# Redesigning a minibinder against adenosylcobinamide kinase

The target was bacterial adenosylcobinamide kinase.

Target sequence: MILIIGGSHQGKYKYAASQYDEKNIWNEFHLFVKEKLEQGKTPEEIESEVNERIGLNSKLVIISNELGCGIVPFTKEDRDYRELTGRLLCKIAEKSDAVFRMTCGIAQRIK

Starting binder: GRELEKMLREFVEFLYEKYKFIISILIYIDEDGYLNIVVFPFKDDPKVKEDMQKFKKKLYKELGIDNVILKYYAANSN

Every structure and binding outcome here was predicted by computation rather than measured.

## Step 1: E5P

With E5P, predicted binding stayed level. The glutamate in the binder's first helix only grazed target I71, and proline did the same, so there was apparently little to gain or lose. The starting design remained the running best.

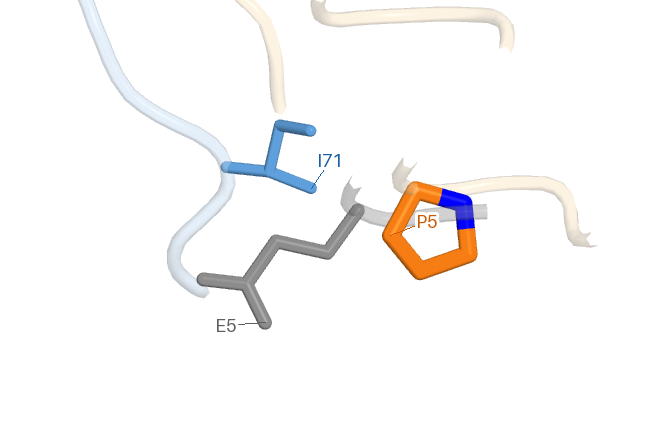
E5P beside target I71, with the old side chain in gray, the new one in orange and the target residue in blue. Dashes in these pictures mark polar contacts in a single prediction; the discussion ignores those that don't recur across predictions.

## Step 2: N76S

Versus the running best, N76S was predicted to bind about equally well. The binder's loop asparagine had no lasting target contact, and serine merely brushed target E94. The substitution was set aside.

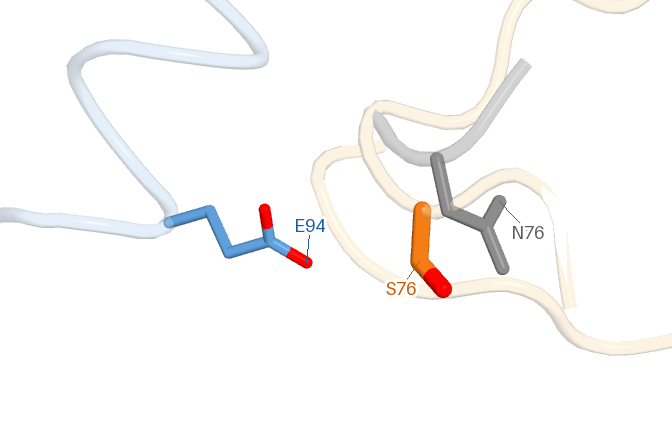
N76S near target E94.

## Step 3: Y28W+K71Y

The binder bearing Y28W+K71Y underperformed the running best in the prediction. Binder Y28, in the first strand, had hydrogen-bonded to target E83, while K71, in the third, had formed a salt bridge with it. Tryptophan still lay against target F74 and R79 but lost the hydrogen bond, and Y71 made no consistent contact. Depriving E83 of these polar partners probably hurt, and neither substitution was kept.

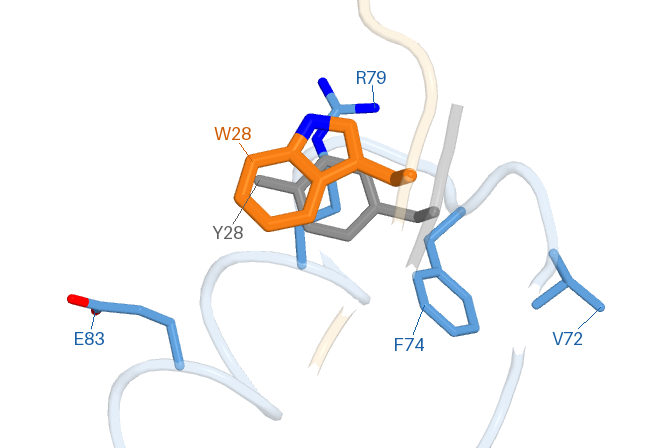
Y28W with target V72, F74, R79 and E83.

## Step 4: I22S

I22S was worth a look because it severely impaired predicted binding. The binder's loop isoleucine had hydrogen-bonded through its backbone to target R101; with serine, the binder could not be placed reliably. Serine has the same backbone groups, so the branched, hydrophobic side chain may have held the loop in shape. I22 stayed.

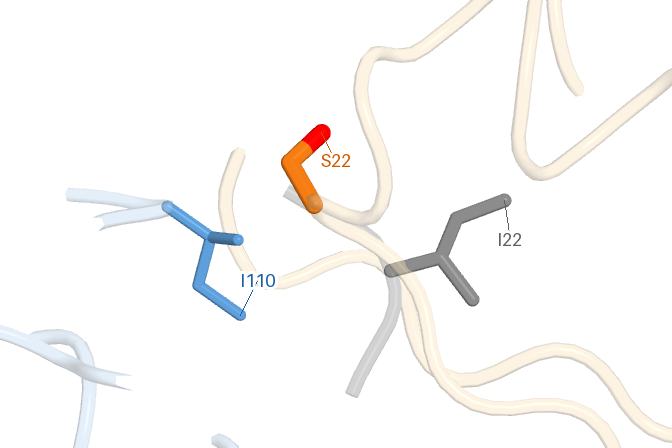
I22S near target I110.

## Step 5: L26V+E31N+F42A

Predicted binding dropped sharply with L26V+E31N+F42A. The binder's first-strand L26 had rested against target R82, its loop E31 had formed a salt bridge with target R79, and its loop F42 had covered target C90, A93, I110 and K111. Shrinking two hydrophobic side chains and removing a charge left no trustworthy bound structure. The trio was dropped, with no way to apportion blame.

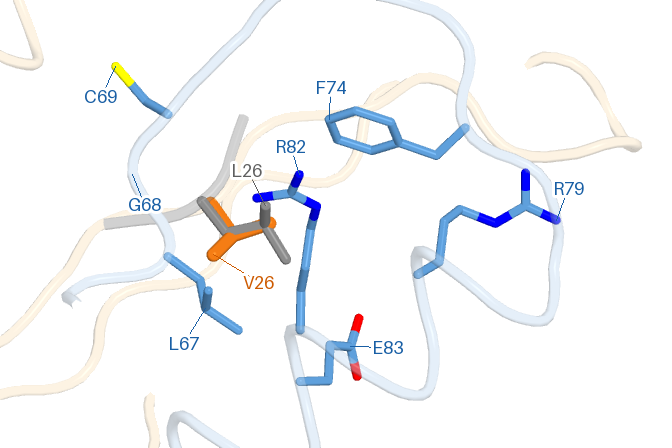
L26V among target residues including F74, R79, R82 and E83.

## Step 6: I23E+F40Y

Versus the running best, I23E+F40Y was predicted to bind far worse. Binder I23, in the first strand, had nestled among target I5, L89, C90 and A93, while second-strand F40 lay along target E83, G86, R87 and C90. The variant had no convincing placement and was discarded. Burying a charge in a hydrophobic patch was a plausible cause, though tyrosine's added hydroxyl could also have interfered.

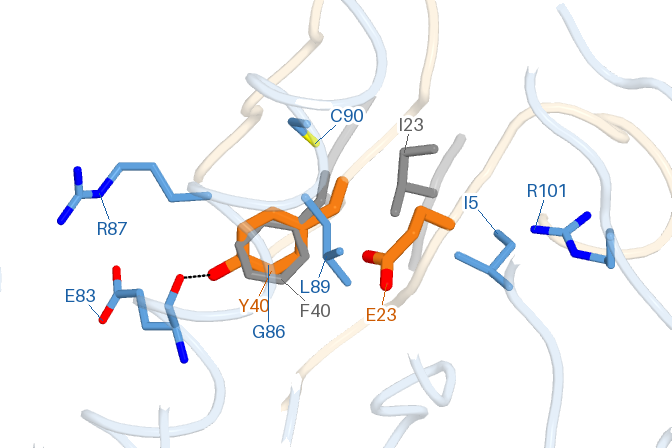
I23E+F40Y with target residues including I5, G86, L89 and C90.

## Step 7: F14Y+Y16F

The binder bearing F14Y+Y16F was predicted to perform like the running best. In its first helix, position 14 made no sustained target contact either way. F16 kept tyrosine's contact with target R101 and also reached target C69, while binder I27 settled against target I71. The Y16 hydroxyl seemed dispensable, but the pair was not carried forward.

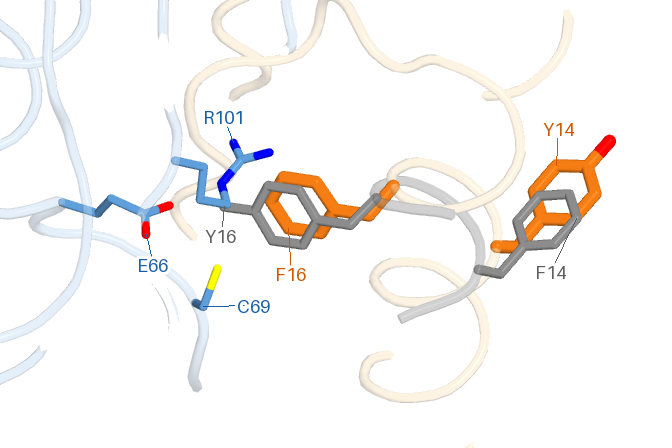
F14Y+Y16F with target E66, C69 and R101.

## Step 8: E5I+I22E

E5I+I22E deserved a look because it greatly weakened modelled binding. Binder E5 had only skimmed target I71, whereas the I22 backbone had bonded to target R101; afterwards, no dependable complex emerged. Since position 5 had tolerated proline and position 22 had not tolerated serine, losing I22 was the likelier cause, though unproven. Both substitutions were dropped.

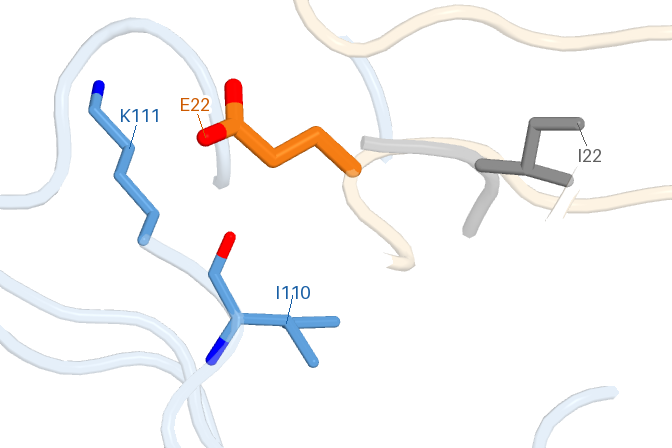
I22E near target I110 and K111.

## Step 9: L26D

Given L26D, predicted binding fell. Aspartate in the binder's first strand kept leucine's contact with target R82 and added a salt bridge to it, but binder F40 lost touch with target C90. The new charge pair may not have repaid the cost of stripping water from a carboxylate. Leucine was retained.

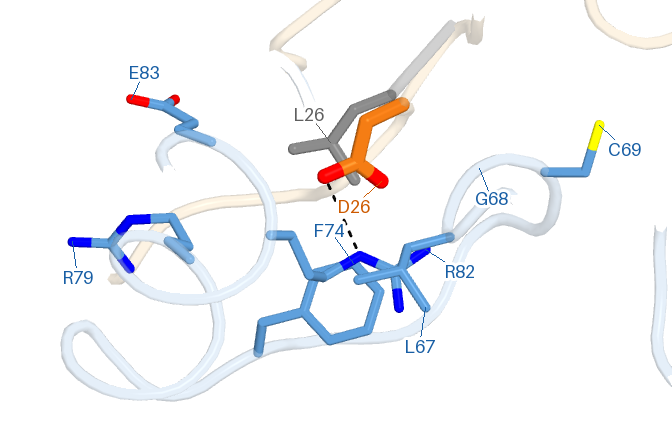
L26D among target residues including L67, F74, R82 and E83.

## Step 10: P41G+A74S

Versus the running best, P41G+A74S was predicted to bind better. Glycine in the binder's second strand brushed target C90 as proline had, and third-strand serine just reached C90 where alanine had not. Elsewhere, the backbone of binder N78 gained a hydrogen bond to target R87, while binder I23 and A75 lost contact with C90.

Proline restricts a strand's backbone, so its removal may have let the sheet resettle, but neither substitution was tested alone. The pair entered the running best.

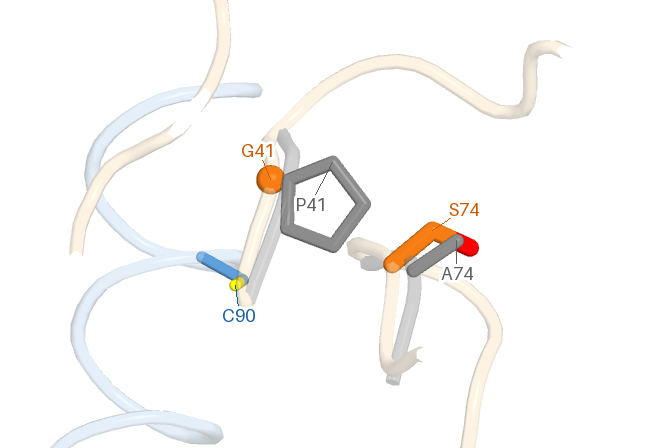
P41G+A74S beside target C90.

## Step 11: A75G+N76S

The binder bearing A75G+N76S outperformed the running best in the prediction. In its tail, A75 had leaned on target E94 and N76 had lacked a regular partner. Now both positions hydrogen-bonded to E94 through their backbones. Binder N78 also settled against target R87, trading its own backbone bond for a side-chain bond to the R87 backbone.

N76S alone had been neutral on the starting design, so glycine's flexibility or the intervening changes may have enabled this fit. Both substitutions were kept.

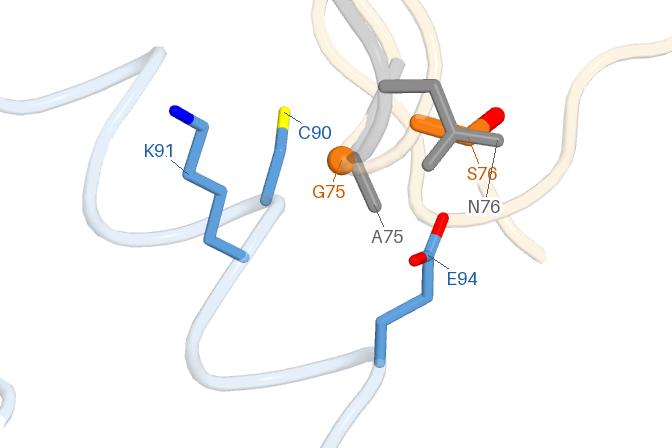
A75G+N76S with target C90, K91 and E94.

## Step 12: F14Y+I27F

F14Y+I27F was of interest because it hardly moved predicted binding. Binder position 14 again stayed out of the interface. First-strand I27 had sat against target I71, whereas phenylalanine only skimmed target G70, I71 and F74. The larger ring apparently offered no better fit, and the pair was left behind.

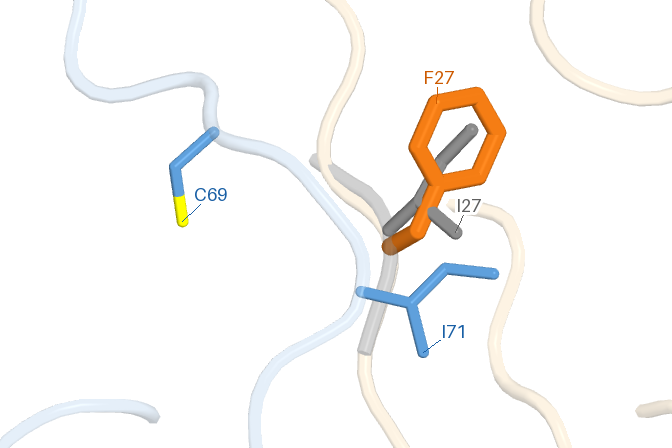
I27F near target C69 and I71.

## Step 13: L26I+G41V+N78W

Predicted binding declined with L26I+G41V+N78W. At binder position 26, isoleucine kept contact with target R82 but not E83, while V41 grazed target C90 as glycine had. In the tail, W78 lay against target R87 and K91 without asparagine's hydrogen bonds to them. Those lost bonds, the altered fit at 26 or a stiffer position 41 could each have mattered. None of the three was kept.

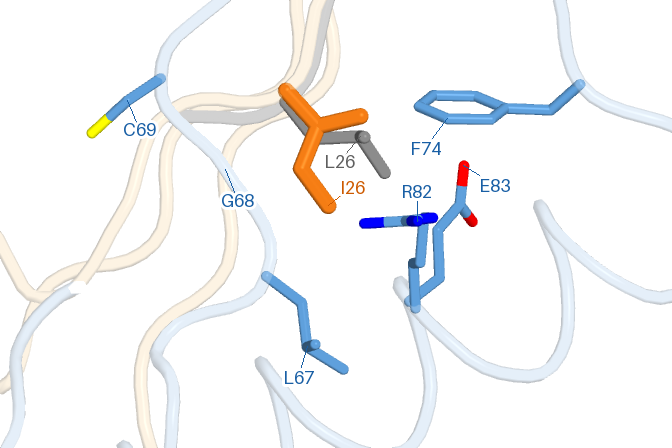
L26I among target residues including F74, R82 and E83.

## Step 14: I25V+N36Y+Y60A

Versus the running best, I25V+N36Y+Y60A was predicted to bind better. Valine in the binder's first strand touched target G68 and C69 as lightly as isoleucine had. Positions 36, in the second strand, and 60, in the second helix, had no persistent target contact before or after, and binder I23 lost its backbone hydrogen bond to target R101. The contacts did not explain the gain, but all three substitutions were carried forward.

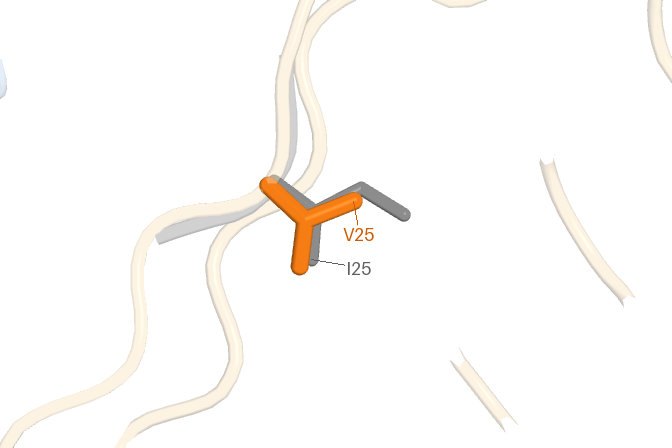
I25V, with no target residue close enough to draw.

## Step 15: S77N

The binder bearing S77N was predicted to outperform the running best. Neither residue at this tail position engaged the target consistently, but the backbone hydrogen bond from binder I23 to target R101 returned. The benefit was presumably indirect, and S77N joined the running best.

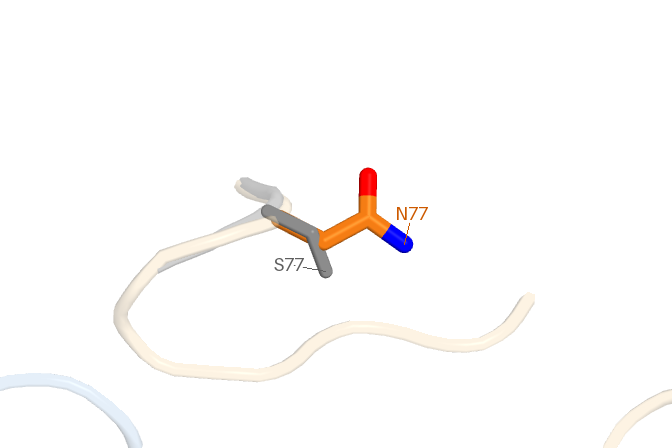
S77N, with no target residue near enough to show.

## Step 16: E31Q

E31Q merited a look because it impaired predicted binding. The binder's loop glutamate had formed a salt bridge with target R79; glutamine rested against target F74 instead, and binder F42 lost contact with target E94. Glutamine is similar in size but neutral, which suggested that the charge mattered. E31 stayed.

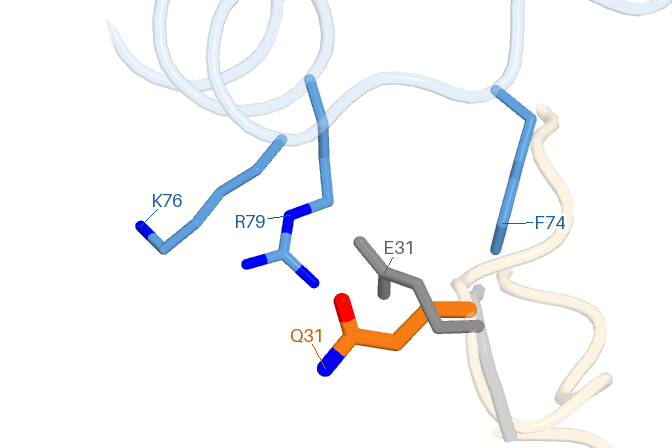
E31Q with target F74, K76 and R79.

## The overall best: I25V+N36Y+P41G+Y60A+A74S+A75G+N76S+S77N

The design from step 15 was the overall best. It was predicted to bind far better than the start, with a confidently modelled interface.

Final binder: GRELEKMLREFVEFLYEKYKFIISVLIYIDEDGYLYIVVFGFKDDPKVKEDMQKFKKKLAKELGIDNVILKYYSGSNN

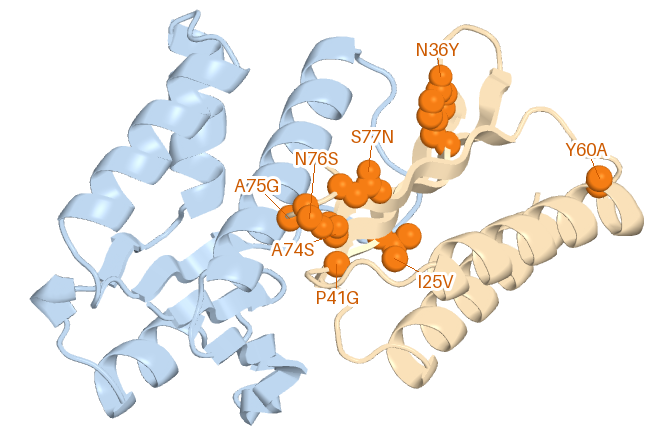
The final complex, with the target in pale blue, the binder in pale orange and side chains changed from the start as orange spheres.

## What this target wanted from a binder

The predictions favored a hydrophobic center: binder I23 against target I5, L89 and C90, F40 over target G86 and C90, and F42 against target A93 and I110. Leucine suited position 26, beside target R82, and isoleucine suited position 22, whose backbone joined that of I23 in bonding to target R101. From the binder's first helix, hydrophobic L8 met target I71 and aromatic Y16 met target R101.

Around that center, they favored matched polar partners: acidic binder E31 for target R79, with Y28 alongside, and basic K71 plus hydrogen-bonding Y73 for target E83. The tail did best with small or polar residues, G75 and S76 offering their backbones to target E94 and N78 bonding to target R87.

The predictions disfavored serine at binder position 22, aspartate at 26 despite its salt bridge, and loss of the charge at 31. Combinations that put glutamate at 22 or 23, trimmed F42, removed polar partners of target E83 or placed tryptophan at 78 also fared worse, though their individual costs remained unresolved.